# Shaping a nanobody to the helical face of an LprI family protein

The site on this Flavobacterium protein, a member of the LprI lysozyme inhibitor family, posed a problem of mixed chemistry. Its helices displayed aromatic and aliphatic side chains among lysines, aspartates and amides, so a nanobody had to cover greasy patches without stranding the polar groups beside them.

Nothing here was made or assayed; all structures and binding effects were predictions.

Target sequence, possibly a single domain: MSAQTQAEMNKSAYEDFKKADAELNRYYKKIIDVLDVNEKQLMVKAQKDWLKFRDSHCNFEIEQYKGGSISPLIFSTCLTERTNARIEDFKTILQDMNK

Starting nanobody: QVQLQESGGGLVQAGGSLRLSCAASGREIYIYEMGWYRQAPGKERELVATITSVGFTDYADSVRGRFTIARDNAKNTVYLQMNSLNPEDTAVYYCNAEAYDFDLGRRQDYWGQGTQVTVSS

Predicted complex (target, then binder):
């Protein structure tokens, strides 16, 4: 197996992020499908605000790498970490709703 | 709903350049990917270029090296710089955005109305 190039590592990290995002969206859909109108409006706003936080936080994390070839890798990894944490939040929400 | 507004099309001589713009507007959505497709008379719509929110691009082989896609995430706007145009580039160019609709809880594709690009000999 040959070593990956930086471009290949960057792409692989982005694919990992896409998988995490799809998983988050699956949990999000499960939640909104069982919420009443008022609860849904709150969750929609919360998720939009969380995405803005995710993006701004990860842009802050990569500031020191700006212009470097590793920057897309660091950015995608940050997005994945934030997304996995949000998935855990949603799992807790669903568990609480089922109790 | 996302609304897509294209601009920048027109008539240009072969060898010339044009710059297309597409601004997306809408609430309750997050835009993952934006891009350009084109359709020449009698042909199916084909991919020209796409760009993700993190800056990864993809190009059709026929335009690679001549066209450049760029995205301004703050403005939800995508640009297509078209250089070294030839008559085979003549088509209606459509903006596309793949977005997540938080109210519906699903991904959706949105399309502009198209802008004509005509390259004369």
């Amino acid at each position: 197996m040959s070593a990956q190039t930086q471009a290949e590592m960057n792409k692989s990290a982005y694919e990992d992020f896409k998988k995490a995002d799809a998983e988050l969206n699956r949990y999000y859909k499960k939640i909104i499908d069982v919420l009443d109108v008022n609860e849904k409006q709150l969750m929609v706003k919360a998720q939009k605000d969380w995405l803005k936080f995710r993006d701004s936080h990860c842009n802050f994390e990569i500031e020191q790498y700006k212009g470097g070839s590793i920057s897309p890798l660091i950015f995608s990894t940050c997005l994945t970490e934030r997304t996995n944490a949000r998935i855990e939040d949603f799992k807790t929400i669903l568990q609480d709703m089922n109790k | 709903q996302v609304q897509l507004q294209e601009s920048g099309g027109g008539l240009v001589q072969a060898g010339g350049s044009l710059r297309l713009s597409c601004a997306a507007s809408g609430r309750e959505i997050y835009i993952y990917e934006m891009g350009w497709y084109r359709q020449a008379p009698g042909k199916e719509r084909e991919l020209v270029a796409t760009i993700t929110s993190v800056g990864f691009t993809d190009y059709a082989d026929s335009v690679r090296g001549r066209f450049t896609i760029a995205r301004d995430n703050a403005k939800n706007t995508v640009y297509l710089q078209m250089n070294s145009l030839n008559p085979e580039d003549t088509a209606v160019y459509y903006c596309n955005a793949e977005a997540y609709d938080f109210d519906l809880g699903r991904r959706q594709d949105y399309w502009g109305q198209g802008t004509q690009v005509t390259v004369s000999s």

Numbering ran sequentially along each chain, with no antibody scheme. Every change was made in the binder, and each step began from the working design, the best so far. Initially CDR1 lay by target D21, K48 and D55, CDR2 by target Y14 and F75, and CDR3 around target Y28.

## Step 1: E to D at position 28, Y to T at 100, F to W at 102, G to E at 105

Predicted binding trailed far behind the working design, and no reliable pose emerged. The changes shortened the acid paired with target K48, removed a ring from target N25 and Y28, and enlarged the ring beside target L51. Any could have contributed.

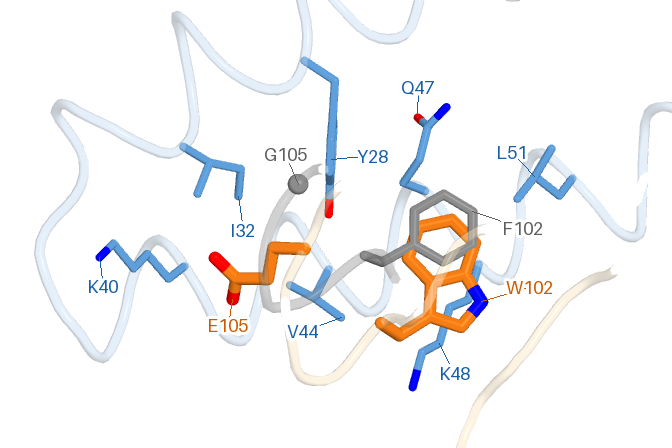
F to W at position 102 and G to E at 105 near target Y28, I32 and L51, with old side chains gray, new ones orange and target residues blue. Throughout, dashed lines are the polar contacts of just the one model drawn; a bond that most other predictions lack is treated as absent in the text.

## Step 2: L to A at position 104, G to Y at 105

Computed affinity was much lower, with no dependable placement. Binder L104 had hydrogen bonded to target K29 through its backbone, which alanine could also do. Suspicion therefore fell on replacing the small, flexible G105, which had grazed target Y28, K29 and I32.

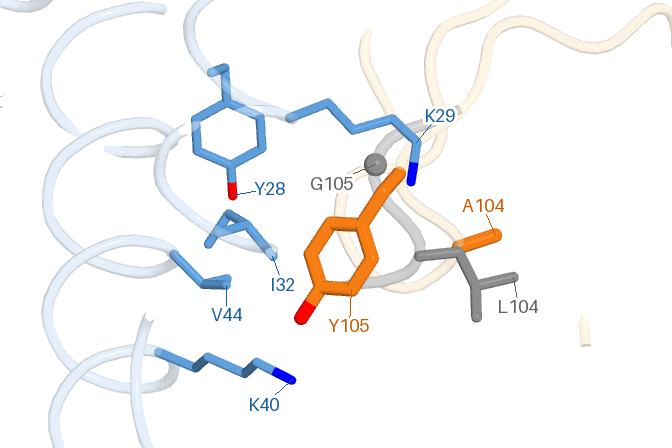
L to A at position 104 and G to Y at 105, near target Y28, K29 and I32.

## Step 3: V to M at position 54, F to L at 56, Y to I at 100

The modelled complex appeared far less stable and could not be positioned with confidence. Binder V54 and F56 had shared target Y14, while Y100 covered target Y28. Losing two flat rings plausibly weakened the packing in both CDR2 and CDR3.

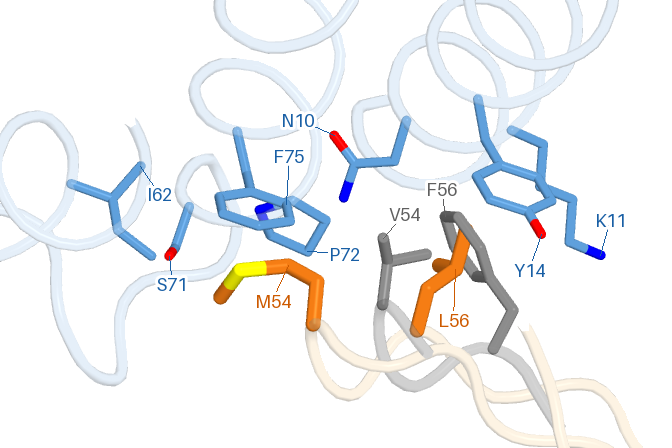
V to M at position 54 and F to L at 56, near target Y14, P72 and F75.

## Step 4: I to L at position 29, V to S at 54, L to E at 104, R to G at 106

Predicted affinity went down. Binder S54 kept target F75 but lost Y14, and position 104 lost its backbone bond to target K29. Positions 29 and 106 made little contact either way. Binder Y100 gained contacts, but F56 and F102 stopped packing against target Y14 and Y28, respectively, suggesting poorer aromatic coverage.

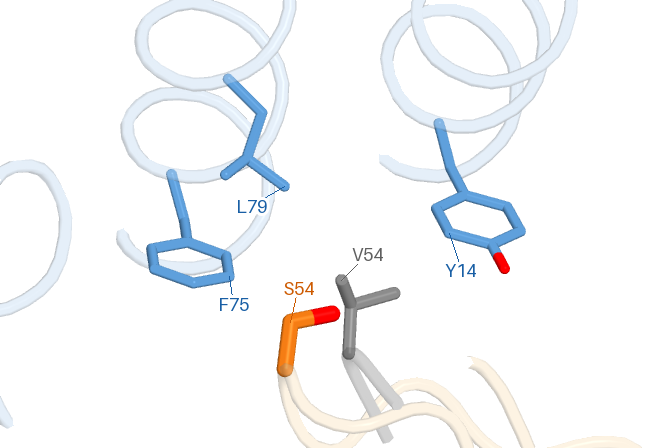
V to S at position 54, near target Y14, F75 and L79.

## Step 5: Y to S at position 32, V to F at 54, F to Y at 102, G to R at 105

For predicted binding this was a large setback, leaving no trustworthy pose. Serine probably could not reach target D21 and N25, both hydrogen bonded by binder Y32, but added bulk at the other positions clouded the cause.

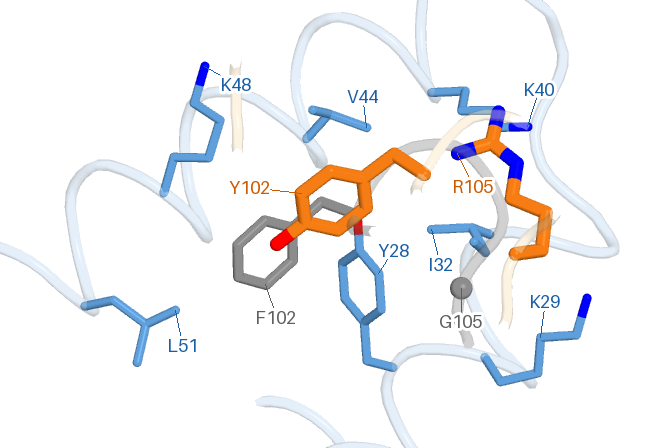
F to Y at position 102 and G to R at 105, overlaid on the earlier pose near target Y28, K29 and L51.

## Step 6: E to Y at position 28, V to F at 54, L to M at 104

Modelled recognition of the target was much poorer. The changes removed the salt bridge to target K48, put a ring where valine had fitted against target Y14 and F75, and altered the residue bonded to target K29. Without a credible pose, their effects could not be separated.

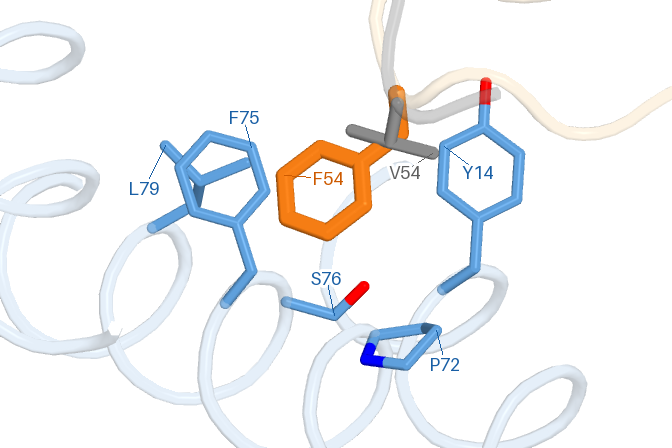
V to F at position 54, overlaid on the earlier pose near target Y14 and F75.

## Step 7: E to H at position 28, T to W at 52, F to V at 56

Predicted binding fell behind the working design. Binder H28 traded the salt bridge for packing on target V44 and K48. W52 added target K11 to its Y14 contact, but V56 retained only target P72. Binder R107 also approached target K18, a potentially repulsive pairing.

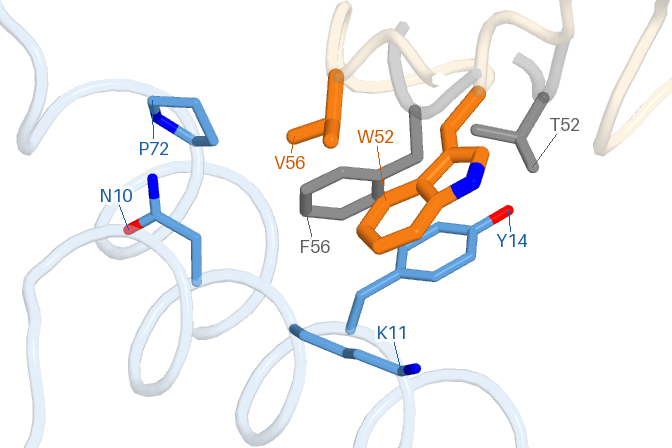
T to W at position 52 and F to V at 56, near target K11, Y14 and P72.

## Step 8: E to G at position 33, T to F at 52, G to R at 55, Y to F at 100

Computed affinity was higher, and this became the working design. Where threonine had met only target Y14, binder F52 also reached F17 and F75. R55 added packing on target I62, F100 kept target N25 and Y28, and position 33 stayed clear of the interface. Fuller coverage of the aromatic patch probably helped, although binder V54 lost its packing there.

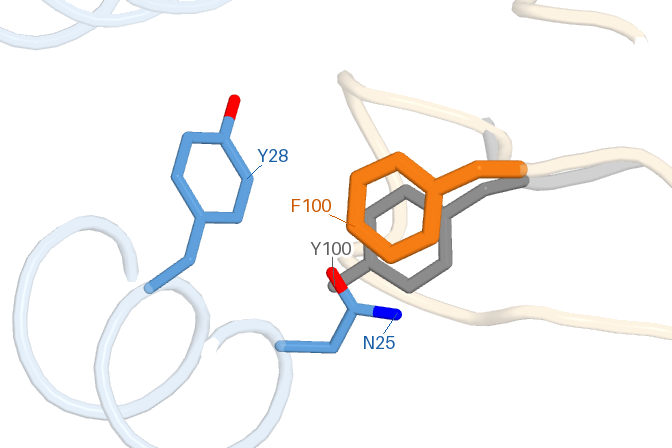
Y to F at position 100, beside target N25 and Y28.

## Step 9: Y to V at position 30, F to I at 56, F to Y at 102, L to D at 104

The modelled complex appeared less stable. Binder V30 kept target L51 but lost D55, while I56 gave up target I62, S71 and P72 and picked up Y14. Y102 preserved its predecessor's contacts, and D104 made a backbone bond to target K29. Binder Y32 lost its bonds to target D21 and N25, so weakened CDR1 anchoring was one likely cost.

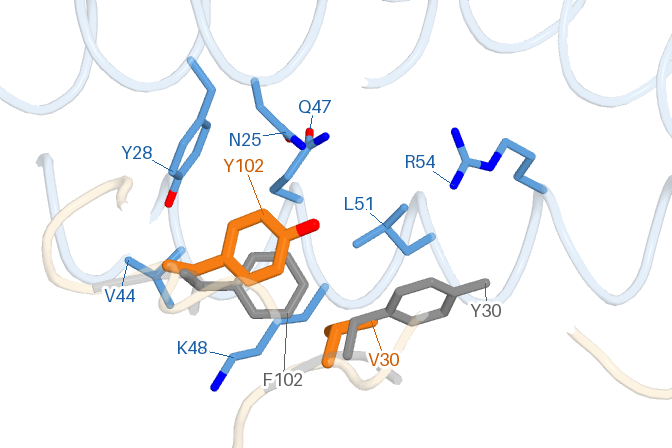
Y to V at position 30 and F to Y at 102, near target Y28, L51 and R54.

## Step 10: F to L at position 102, D to E at 103

Predicted affinity went up, and both changes were carried forward. Binder L102 still packed on target Y28, Q47, K48 and L51, so this spot evidently needed no ring. It released target V44, which binder E28 took up. Both changed positions kept their backbone bonds, to target Y28 and K40, and the contacts did not clearly explain the gain.

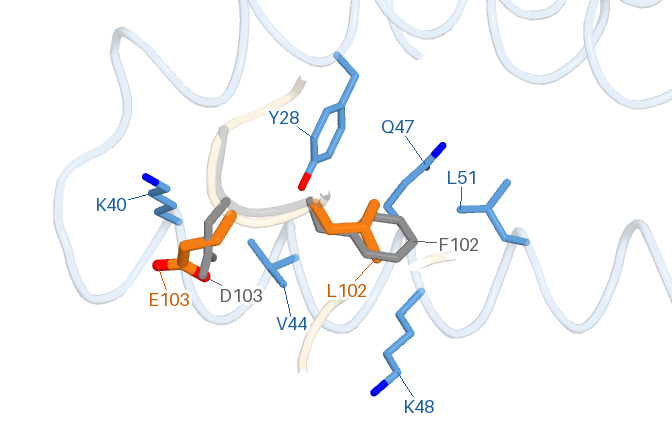
F to L at position 102 and D to E at 103, near target Y28, K40 and L51.

## Step 11: Y to F at position 30, F to Y at 100

In predicted binding this was neither a gain nor a loss, and the working design stayed. Removing the hydroxyl at 30 cost the bond to target D55, while adding one at 100 made a bond to the backbone of target N25. New polar contacts, including binder S53 with target D55, may have helped balance the exchange.

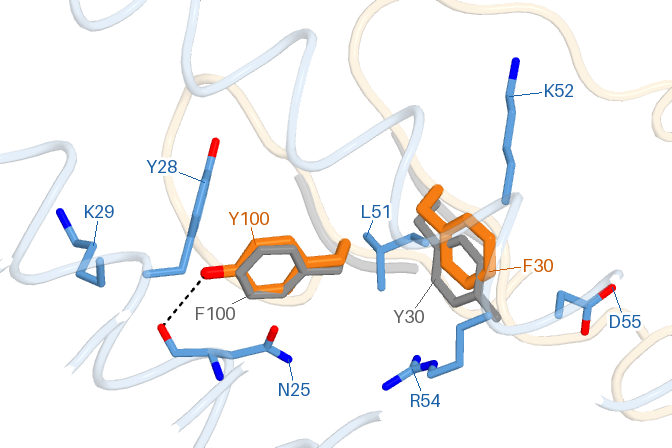
Y to F at position 30 and F to Y at 100, near target N25, L51 and D55.

## Step 12: I to D at position 29, Y to F at 32, F to Y at 56

Modelled recognition was poorer. Binder F32 still rested on target D21 but had no hydroxyl to bond with D21 or N25. Y56 left target S71, P72 and F75 for K11 and Y14. Position 29 remained marginal, though neighbouring E28 lost its salt bridge to target K48.

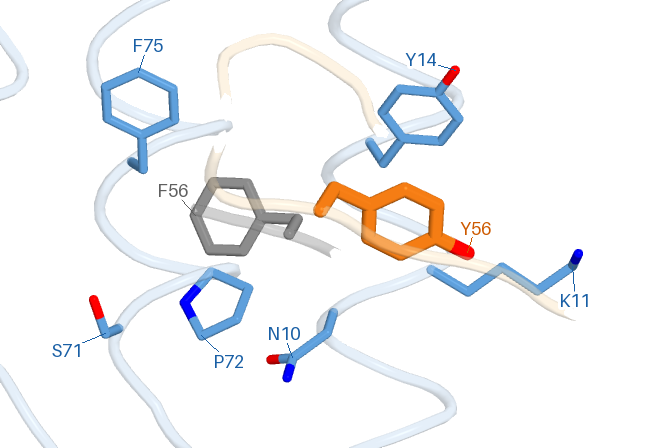
F to Y at position 56, near target K11, Y14, P72 and F75.

## Step 13: Y to Q at position 32, F to L at 56, G to R at 105

Predicted binding lagged far behind, with no convincing pose. The rings that had met target D21 and F75 were both gone, and arginine brought bulk and positive charge to a position near target K29.

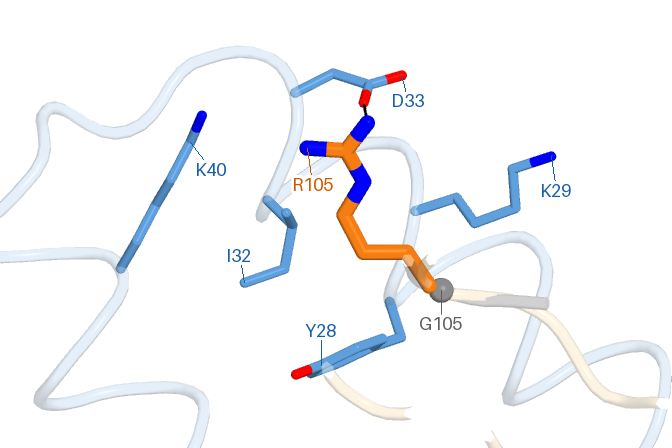
G to R at position 105, near target K29, I32 and K40.

## Step 14: Y to F at position 30, F to G at 52, L to R at 102, G to T at 105

Computed affinity was far lower, and the placement was uncertain. Binder F30 had been tolerated in step 11, making the other changes likelier causes. These stripped the ring from target Y14 and F17, put a positive charge near target K48, and again replaced binder G105.

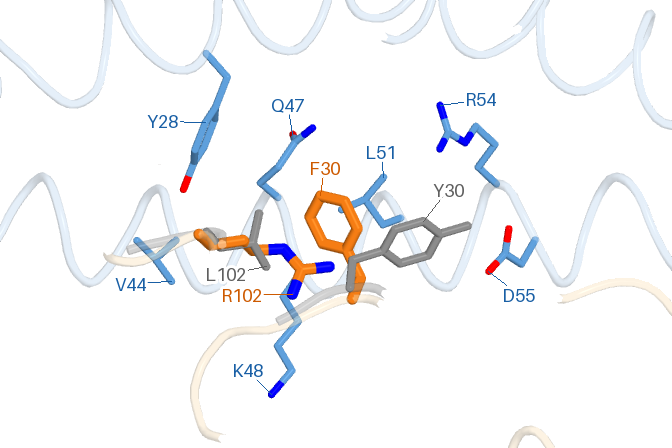
Y to F at position 30 and L to R at 102, overlaid on the earlier pose near target K48, L51 and D55.

## Step 15: Y to R at position 30, V to A at 54, R to K at 55, L to G at 102

The modelled complex appeared much less stable and lacked a reliable pose. Binder Y30 and L102 had both covered target L51, so replacing them plausibly exposed it. R55 had engaged target N59, I62 and E63, which lysine might not reproduce, whereas V54 had contributed little contact.

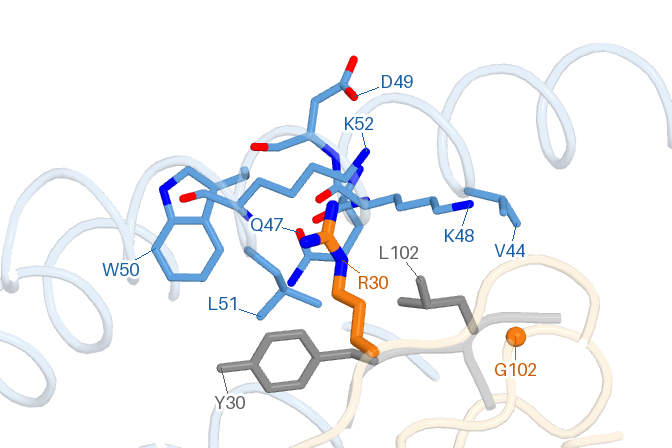
Y to R at position 30 and L to G at 102, overlaid on the earlier pose near target K48 and L51.

## Step 16: Y to M at position 32, S to T at 53, F to W at 56

Predicted affinity dropped. Binder M32 only brushed target D21, without tyrosine's hydrogen bonds, and T53 loosened its contact with target F75. W56 left target P72 and F75 for N10 and K11. New packing by binder V54 apparently did not compensate.

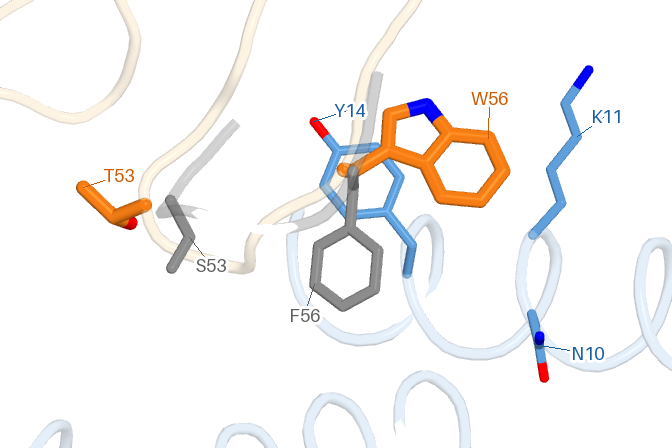
S to T at position 53 and F to W at 56 near target N10, K11 and Y14, with the old binder overlaid on the new pose.

## Step 17: Y to R at position 32, F to K at 56

In predicted binding this was a long way backward. Binder R32 formed a salt bridge with target D21 but lost the bond to N25, and K56 exchanged target S71, P72 and F75 for Y14. A charge pair seemed a poor substitute for the two rings.

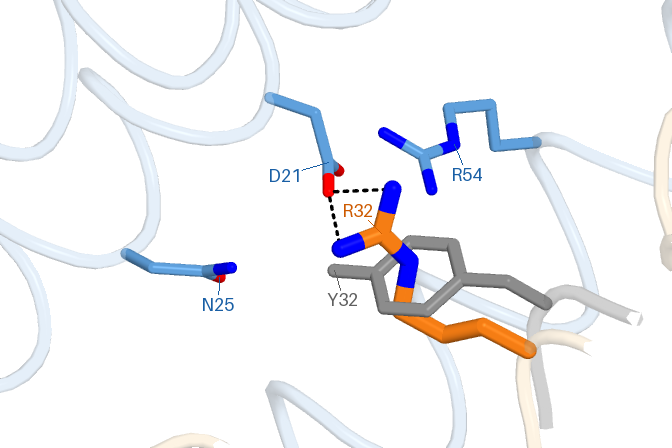
Y to R at position 32, near target D21, N25 and R54.

## Step 18: F to I at position 100, L to S at 102

Modelled recognition was weaker, and the pose shifted. Binder I100 left target N25 and Y28 for K48, L51 and K52, while S102 lost its packing and made only a backbone bond to target K48. The original pair had probably held CDR3 in register on target Y28.

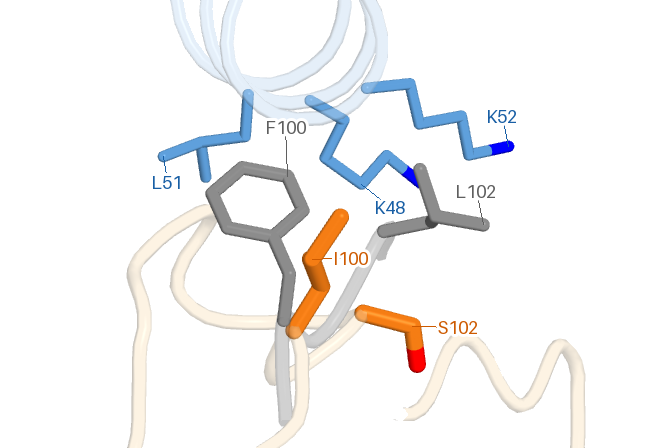
F to I at position 100 and L to S at 102 near target K48, L51 and K52, with the old binder overlaid on the new pose.

## Step 19: E to T at position 28, S to L at 53, V to G at 54

Predicted binding surpassed that of the working design, and the changes were kept. Binder L53 reached target F17 as well as F75, a hydrophobic fit that perhaps benefited from trimming position 54, which had hardly met the target. T28 kept target V44 but gave up the salt bridge to K48, which instead bonded to the backbone of binder R27.

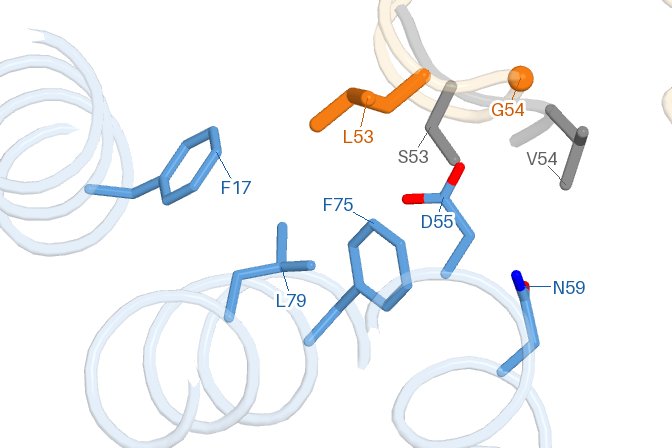
S to L at position 53 and V to G at 54, near target F17, F75 and L79.

## What the target wanted from a binder

The best design combined steps 8, 10 and 19. It had a confidently modelled interface and far better predicted binding than the start.

Final nanobody: QVQLQESGGGLVQAGGSLRLSCAASGRTIYIYGMGWYRQAPGKERELVATIFLGRFTDYADSVRGRFTIARDNAKNTVYLQMNSLNPEDTAVYYCNAEAFDLELGRRQDYWGQGTQVTVSS

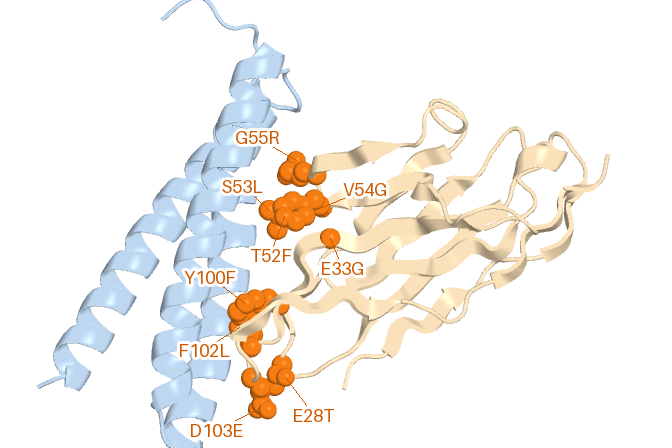
The final complex, with the target pale blue, the binder pale orange and side chains differing from the start as orange spheres.

Because changes came in groups, individual preferences remained inferences. In CDR2, the predictions favored hydrophobic cover for target Y14, F17, P72 and F75, supplied by binder F52, L53 and F56, with R55 reaching target N59 and I62. In CDR1 they favored Y32, whose hydroxyl suited target D21 and N25, and a ring at 30 over target L51. The salt bridge from position 28 proved dispensable.

In CDR3 they favored F or Y at 100 and a hydrophobic residue such as leucine at 102, both against target Y28, with backbone bonds from 102 and 103 to target Y28 and K40. They argued against small or charged residues at 102 and against replacing binder Y32, F56 or G105, since every variant that did so fared worse.